# Side-chain replacements in a minibinder against a Flavobacterium DUF1016 protein

The target was the DUF1016 N-terminal domain-containing protein from Flavobacterium.

Target sequence, possibly a single domain: MEIQGGNNYLQAVQQIKTAILRSRYEAAALANKELLKLYFGIGQYVSFHSRNKNWGKGAIDSISSLLQQELHGLRGFSATNIKNMRLFYEGWEFMQPFLIDEKEPLFYFSEEELSRQLPTAELNNLNRQLVTGDLNDDFVIRQLPTDELQNEFLGLFLKNGFTHHIAILNNTENIEERIFYIQKTATEFWNNTTLKHPIARICNPCPQTKEKKQL

Starting binder sequence: MKMSKEEREIYMRELEKYIAELRRLLASGELTREERYEFKRIFGRAMLLWVRLGEKEELRELERMYRIFKRIQ

Co-folded model of the target and the binder:
């Protein structure tokens, strides 16, 4: 048994090792997905209240301090990182329908707060509802395999960690550039050591611009 | 996944329909809470189609409309 099993044990170890690493990867991917959704929702909340003048100066600093007092050992909620959560939401606001469960949102906004933002066109809501009613939410999905396109990019988006998203947002100015870097990071092999270097290179496009002009 | 010429034409028509609907949503200069959410839904689907199509004219239009949307707040 043991005499004949030397190579068999190595194969068994490799199979078990592969299963362990796959399971750990999948667990980390799920944790990252949930963290991104949480930070996106917090970012929405902070964006709503800080940009609409609901909060005074220093509010984010105070919230950071109070959160850390209330939740002992809380990590990742410095004032700077809460501002990054706001940046994350504002940079990807159109992703909200894909990242936040509309039936169970993390935050509810009061009707009083929403009414301060309501446009003067409330009298036109009936006409607006007729236009929206003509727009069938299922129209494009039924005719095209758009679910595959949606899942492809959303998968790439959720594979990037929060720090990567912030680096991309700080070093890009438009949606096209942000999408480019999300797609590029997914096509290259990355590890903890490599991540800091490749993002810096990707986010400095001057050589690429010069190459196009010289070609 | 490589896209056939026929699939590309179908997706281009759908992208044009999304762009037309986004324009209608912005036409009043104001958006209700429900209209803002619907704008994001349609815009997100349009951007996801654009990722596969890569047409620069449509991207510039989408970006222009998104800037208007952000200002309406």
């Amino acid at each position: 048994m043991e005499i004949q099993g030397g190579n068999n044990y190595l194969q068994a170890v490799q199979q078990i090792k592969t299963a362990i690493l796959r399971s750990r990867y999948e667990a980390a991917a799920l944790a990252n997905k949930e963290l991104l959704k949480l930070y996106f929702g917090i970012g929405q909340y902070v964006s709503f209240h800080s940009r609409n003048k609901n909060w005074g100066k220093g509010a984010i600093d105070s919230i950071s301090s109070l959160l850390q007092q209330e939740l002992h050992g809380l990590r990742g909620f410095s004032a700077t990182n809460i501002k990054n959560m706001r940046l994350f939401y504002e940079g990807w606001e159109f992703m909200q329908p894909f990242l936040i469960d509309e039936k169970e949102p993390l935050f509810y906004f009061s009707e009083e707060e929403l009414s301060r933002q309501l446009p003067t066109a409330e009298l036109n809501n009936l006409n607006r509802q007729l236009v929206t009613g003509d727009l069938n939410d299922d129209f494009v999905i039924r005719q095209l395999p758009t679910d595959e396109l949606q899942n492809e990019f959303l998968g790439l988006f959720l594979k990037n960690g929060f720090t990567h998203h912030i680096a991309i947002l700080n070093n890009t100015e438009n949606i096209e550039e942000r999408i480019f870097y999300i797609q590029k990071t997914a096509t290259e092999f990355w590890n903890n050591t490599t991540l800091k270097h490749p993002i810096a290179r990707i986010c400095n496009p001057c050589p690429q611009t010069k190459e196009k002009k010289q070609l | 996944m490589k896209m056939s010429k026929e699939e590309r034409e179908i997706y281009m028509r759908e992208l044009e329909k999304y762009i037309a609907e986004l324009r209608r949503l912005l036409a009043s200069g104001e958006l209700t809470r429900e209209e803002r959410y619907e704008f994001k839904r349609i815009f997100g689907r349009a951007m996801l189609l654009w990722v596969r199509l890569g047409e620069k004219e449509e991207l510039r239009e989408l970006e222009r409309m998104y800037r208007i949307f952000k200002r309406i707040q």

All structures and effects reported here were predicted by modelling and, although plausible, have not been verified by measurement.

## Round 1: Tyr18 and Lys40

The binder received arginine in place of Tyr18, which had no stable contact, and leucine in place of Lys40. The lysine had formed a salt bridge with target Glu93, hydrogen-bonded to Tyr89 and Gln96, and rested against Phe94 and Pro97. Predicted binding was weaker, and the starting design remained the parent sequence. Arg18 made no lasting contact, while Leu40 retained only nonpolar contact with target Glu93 and Phe94. Losing the lysine's polar bonds was the likelier cause, although neither replacement was tested alone.

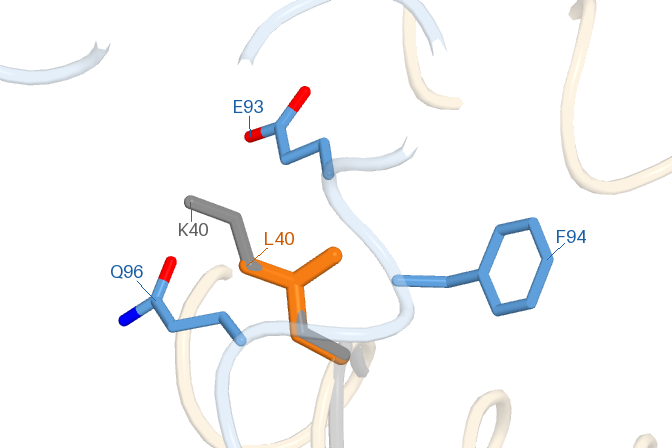
Leucine in place of binder Lys40 near target Glu93, Phe94 and Gln96, with the old side chain gray, the new one orange and target residues blue. Here and below, any dashes link polar atoms that lie close in one sampled model; the text counts only contacts that most of the models share.

## Round 2: Glu14 and Tyr66

Alanine was introduced in place of Glu14, which grazed target Phe139, and leucine in place of Tyr66, which lay against target Phe94 and Ile175 and hydrogen-bonded to the Phe94 backbone. The pair gave a predicted loss and was discarded. Ala14 only brushed target Leu144, and Leu66 made no stable contact. Leucine probably lacked the reach to cover the hydrophobic patch as the aromatic ring had.

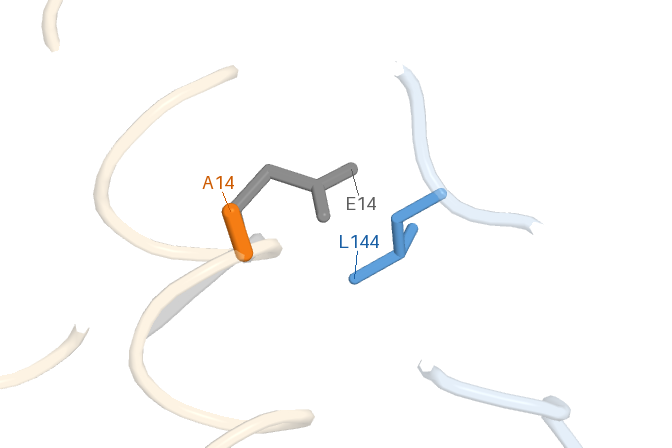
Alanine in place of binder Glu14, beside target Leu144.

## Round 3: Arg41

In the binder's second helix, lysine was tried in place of Arg41, which touched target Pro97. It was predicted to be tolerated but was not adopted. Lys41 kept that contact, presumably through its similar aliphatic stem. Binder Tyr66 lost its hydrogen bond to the target Phe94 backbone, suggesting that this bond was dispensable.

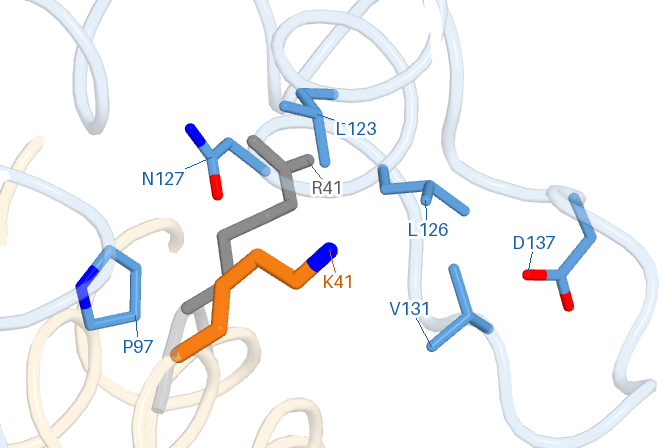
Lysine in place of binder Arg41, with target residues including Pro97, Val131 and Asp137.

## Round 4: Arg41

Proline was next put in place of Arg41, the neighbor of target Pro97. The result was a large predicted loss, and the variant was rejected. No reliable binding arrangement emerged. Proline lacks a backbone amide hydrogen and may have distorted the binder's main contact helix, which lysine would have preserved.

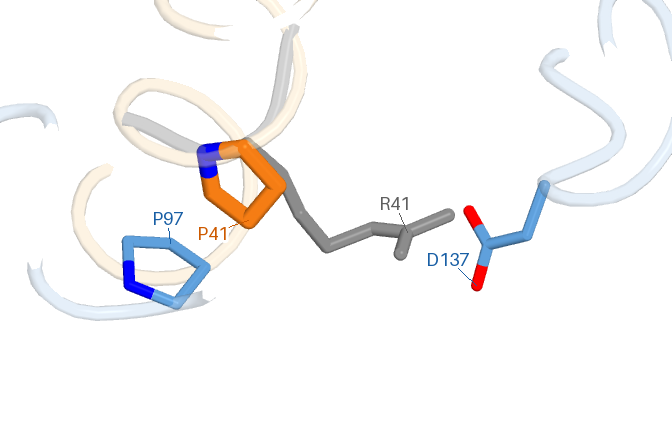
Proline in place of binder Arg41, overlaid on the earlier complex near target Pro97 and Asp137.

## Round 5: Leu59

The third helix received isoleucine in place of Leu59, which leaned on target Glu176. Predicted binding was stronger, and this variant became the parent sequence. Ile59 touched the same residue, while binder Glu63 gained contact with target Asn174. The altered branching may have seated the helix better, but the contacts did not fully explain the effect.

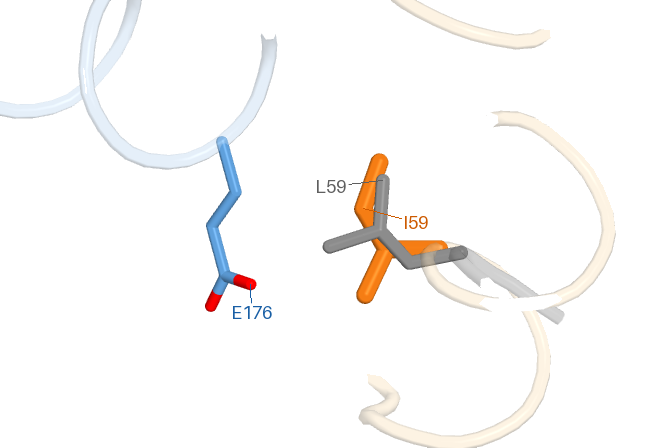
Isoleucine in place of binder Leu59, against target Glu176.

## Round 6: Leu49 and Glu63

This round combined threonine in place of Leu49, which contacted target Leu149, with tyrosine in place of Glu63. The glutamate had touched target Asn174 and Ile175 and hydrogen-bonded to the backbone of Ile175 and Glu176, despite the latter's like charge. Together they were predicted to diminish binding and were dropped. Tyr63 kept backbone bonds to both residues but lost Asn174, and Thr49 scarcely reached the target. The binder shifted, separating its Met47, Leu48 and Trp50 from target Phe94, Phe98 and Ile179, respectively. That looser hydrophobic packing may have outweighed new contacts elsewhere.

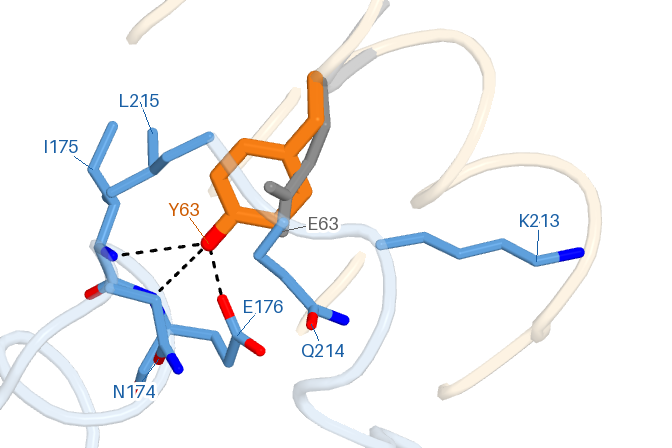
Tyrosine in place of binder Glu63, with target residues including Asn174, Ile175 and Glu176.

## Round 7: Glu57

Aspartate was tested in place of Glu57, a third-helix residue without stable target contacts. Predicted binding was essentially unchanged, and the parent sequence stood. Asp57 likewise stayed clear of the target, which probably made its shorter length unimportant.

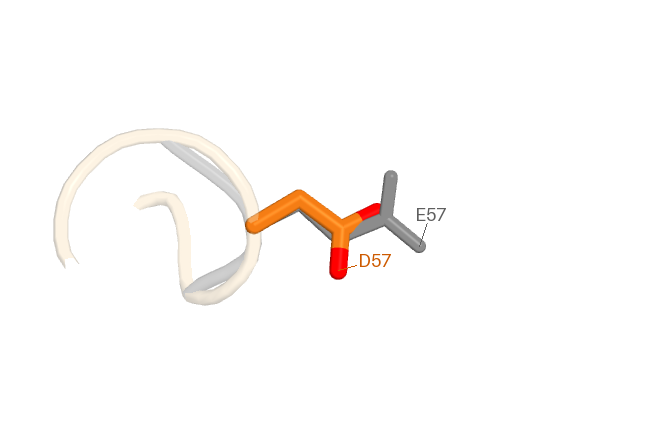
Aspartate in place of binder Glu57, with no target residue near enough to show.

## Round 8: Glu30, Gly44 and Phe69

The binder received serine in place of Glu30, leucine in place of Gly44 and tyrosine in place of Phe69. Glu30 lay in a loop without lasting contacts, Gly44 grazed target Phe94 and Phe98, and Phe69 grazed target Glu93. The combination produced a predicted gain and became the parent sequence.

Leu44 nestled among target Phe94, Met95, Phe98 and Phe153, Tyr69 hydrogen-bonded to target Glu93, and Ser30 remained unengaged. In the shifted complex, binder Met47 left target Phe94 for Glu176 and Ile179. Filling a hydrophobic hollow left empty by glycine was a plausible explanation, although the three contributions were not separated.

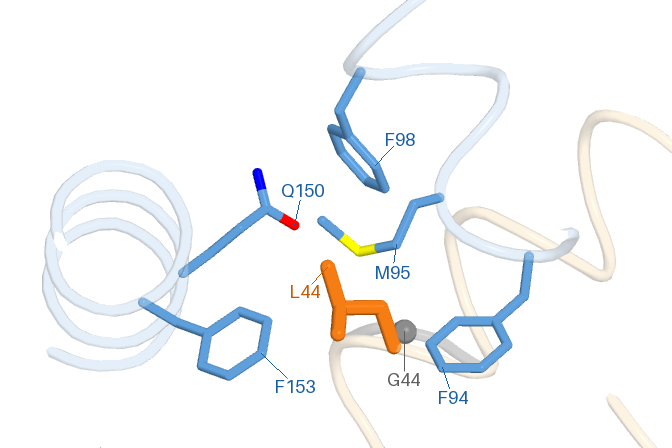
Leucine in place of binder Gly44, among target Phe94, Met95, Phe98, Gln150 and Phe153.

## Round 9: Tyr37

Arginine was introduced in place of Tyr37, which rested on target Pro97 and Glu102. The replacement was predicted to be neutral and was not retained. Arg37 kept both contacts and added a salt bridge to Glu102, but the bridge between binder Lys56 and target Glu176 disappeared. These changes may have offset each other.

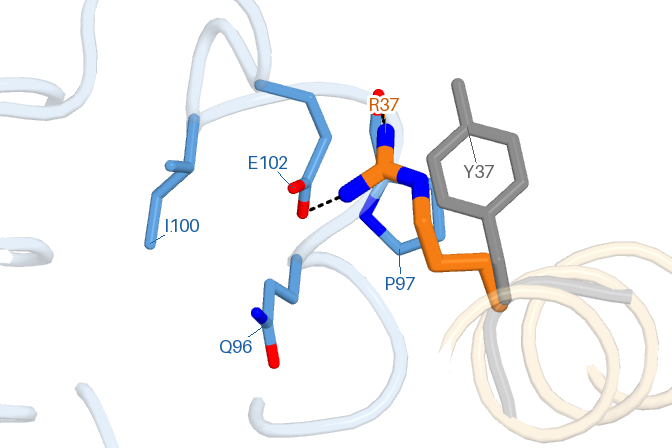
Arginine in place of binder Tyr37, near target Gln96, Pro97, Ile100 and Glu102.

## Round 10: Arg13 and Glu34

Glycine was put in place of Arg13 and tyrosine in place of Glu34; neither original residue had engaged the target consistently. There was no clear predicted gain or loss, so the parent sequence was kept. Gly13 made no stable contact, and Tyr34 reached target Leu126, a contact that was probably too peripheral to matter.

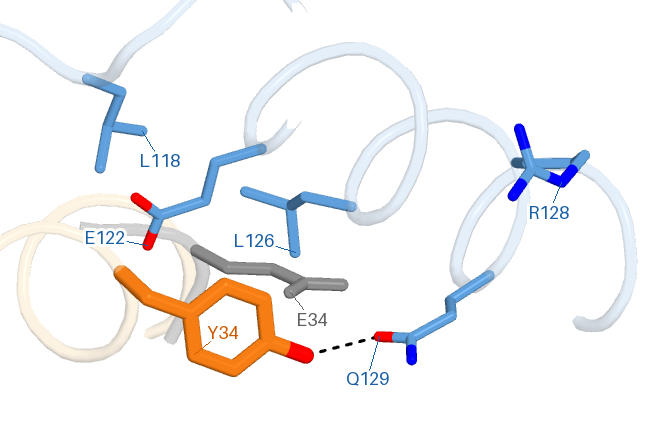
Tyrosine in place of binder Glu34, with target residues including Leu118, Leu126 and Arg128.

## Round 11: Glu34, Lys40 and Lys70

This variant carried aspartate in place of Glu34, histidine in place of Lys40 and tryptophan in place of Lys70. Glu34 had no stable partner, Lys40 bonded to target Glu93 and Gln96 while touching Phe94 and Pro97, and Lys70 skimmed target Glu90 and Glu93. The set was predicted to be severely damaging and was rejected.

His40 lost both the salt bridge and the hydrogen bond, Trp70 lay against target Glu93, and Asp34 approached the like-charged target Glu102. Removing two positive charges beside an acidic surface, with added repulsion, probably contributed. Leucine at position 40 had forfeited the same bonds in round 1.

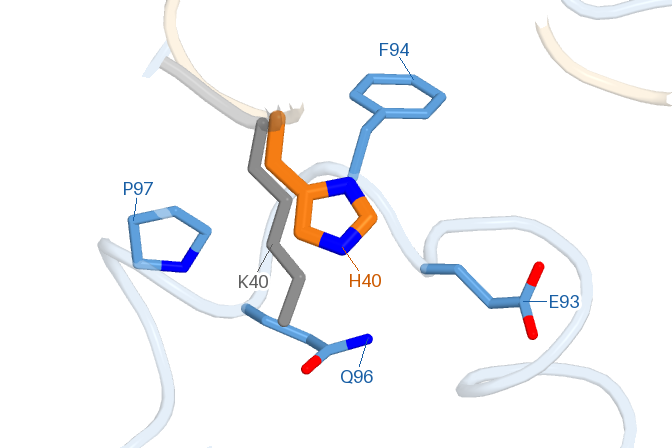
Histidine in place of binder Lys40, near target Glu93, Phe94, Gln96 and Pro97.

## Round 12: Glu38 and Val51

Proline was tried in place of Glu38, which brushed target Val131, with serine in place of Val51, which contacted target Ile179. Both were predicted to be tolerated in combination, but neither was carried forward. Pro38 made no stable contact, while Ser51 hydrogen-bonded to target Gln183, perhaps compensating for the lost packing. Binder Glu63 also lost its contacts with target Asn174 and the Ile175 backbone. Proline may have been accommodated better here than at position 41 because it lay nearer the helix's start.

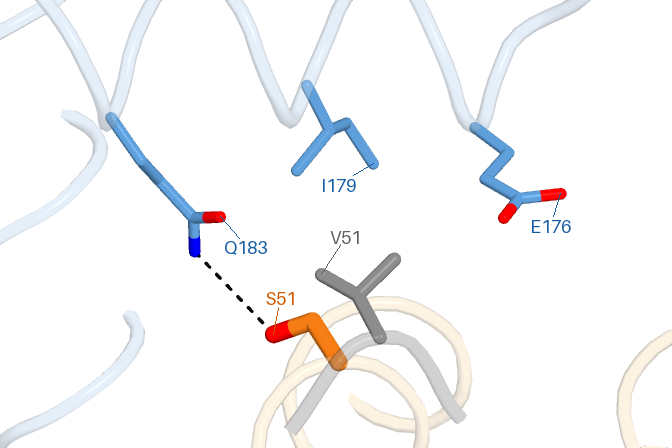
Serine in place of binder Val51, near target Glu176, Ile179 and Gln183.

## Round 13: Tyr37 and Leu49

The binder received tryptophan in place of Tyr37, the partner of target Pro97 and Glu102, and tyrosine in place of Leu49, by then only marginally touching target Thr146 and Leu149. Predicted binding stayed level, and the parent sequence was retained. Trp37 additionally reached target Gln96, while Tyr49 lay against Thr146 and Leu149 and hydrogen-bonded to the Thr146 backbone. These sites seemed to accept bulk without rewarding it.

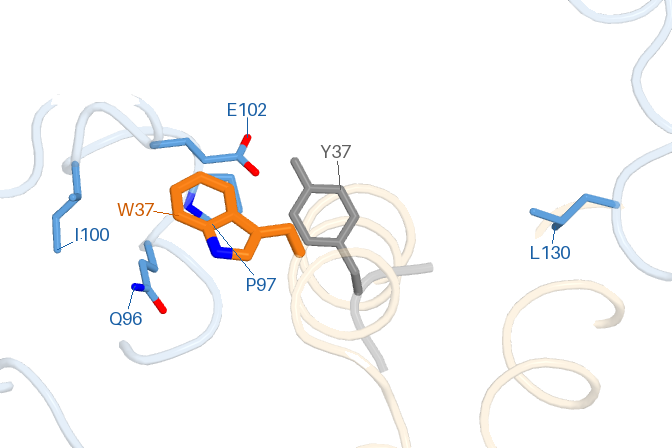
Tryptophan in place of binder Tyr37, with target residues including Gln96, Pro97 and Glu102.

## Round 14: Glu14

In the first helix, tyrosine was put in place of Glu14, which now hydrogen-bonded to target Thr146. The predicted effect was negligible, and the replacement was set aside. Tyr14 settled against target Pro145, while binder Tyr18 took over the bond to Thr146, apparently an even exchange.

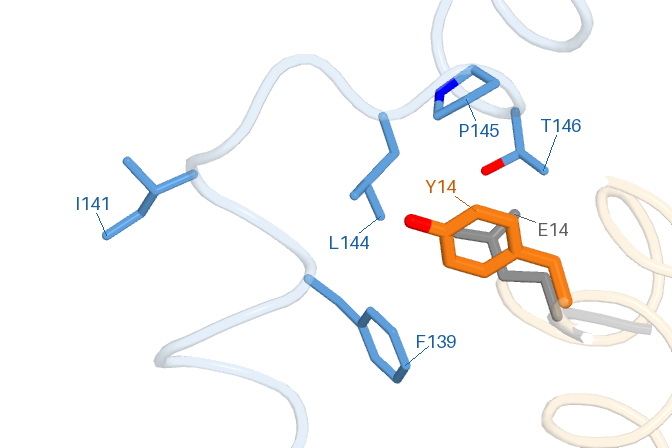
Tyrosine in place of binder Glu14, with target residues including Leu144, Pro145 and Thr146.

## Round 15: Leu49 and Val51

Alanine was introduced in place of Leu49, which skimmed target Thr146 and Leu149, and methionine in place of Val51, which touched target Ile179. The pair was predicted to boost binding and became the parent sequence. Ala49 remained marginal, whereas Met51 spanned target Glu176, Ile179 and Phe180. Binder Arg41 also reached target Phe98, and Tyr11 and Tyr18 engaged target Thr146. Methionine's long, flexible side chain plausibly covered surface beyond the reach of valine or serine, although the smaller Ala49 may also have helped the binder settle.

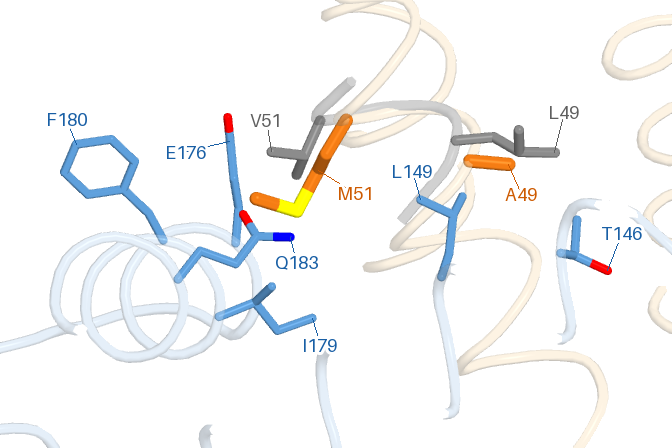
Methionine in place of binder Val51 and alanine in place of Leu49, near target Thr146, Leu149, Glu176, Ile179, Phe180 and Gln183.

## Round 16: Glu63

Lysine was tested in place of Glu63, which touched target Asn174 and Ile175 and hydrogen-bonded to the backbone of Ile175 and the like-charged Glu176. The replacement was predicted to be damaging and was not kept. Lys63 formed a salt bridge with Glu176 but lost both backbone bonds and the contacts with Asn174 and Ile175. A target helix begins at Ile175, and its exposed amides probably suited a hydrogen-bond acceptor, which lysine's side chain is not. The tyrosine in round 6 could accept such bonds, but it was bulkier and came with a second replacement.

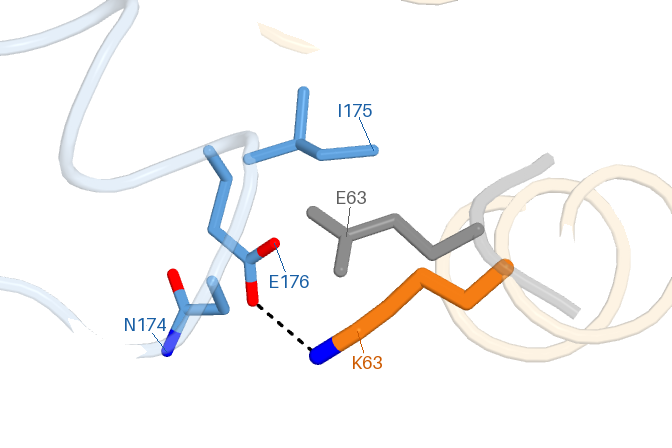
Lysine in place of binder Glu63, near target Asn174, Ile175 and Glu176.

## Final design and target preferences

The best design came from round 15 and showed a large predicted gain over the start, with a confidently modelled interface. It carried Ser30, Leu44, Ala49, Met51, Ile59 and Tyr69.

Final binder sequence: MKMSKEEREIYMRELEKYIAELRRLLASGSLTREERYEFKRIFLRAMLAWMRLGEKEEIRELERMYRIYKRIQ

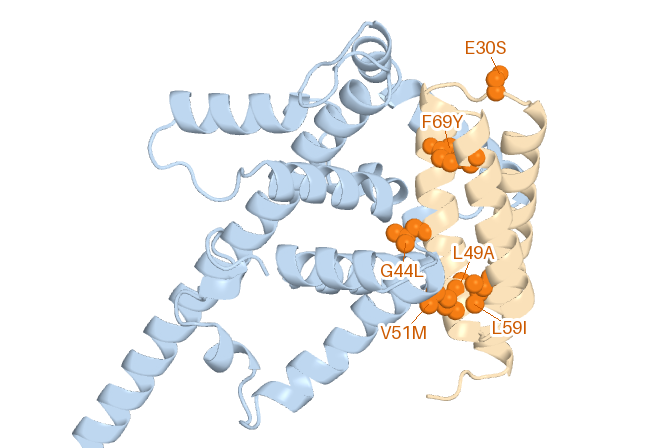
The final complex, with the target pale blue, the binder pale orange and side chains that differ from the start shown as orange spheres.

The predictions favored a hydrophobic face on the binder's second helix. Leu44 filled the hollow formed by target Phe94, Met95, Phe98 and Phe153, flanked by binder Phe43 and Leu48, while Met47 and Met51 together covered target Ile175, Ile179 and Phe180. On the third helix, they favored isoleucine at position 59 and an aromatic ring at 66, over target Phe94 and Ile175. The binder's first helix contributed Tyr11 and Tyr18 around target Thr146.

The preferred polar residues were binder Lys40, bonded to target Glu93 and Gln96, and binder Glu63, at the backbone of target Ile175 and Glu176. Binder Arg45 and Lys56 formed further salt bridges with target Asp147 and Glu176, respectively, though neither was varied. Binder positions 14, 37, 49 and 57 appeared permissive, and extra bulk at the first three brought no predicted benefit. The predictions argued against proline at position 41, charge reversal at 63 and, on the evidence of combined replacements, removing Lys40 or the ring of Tyr66.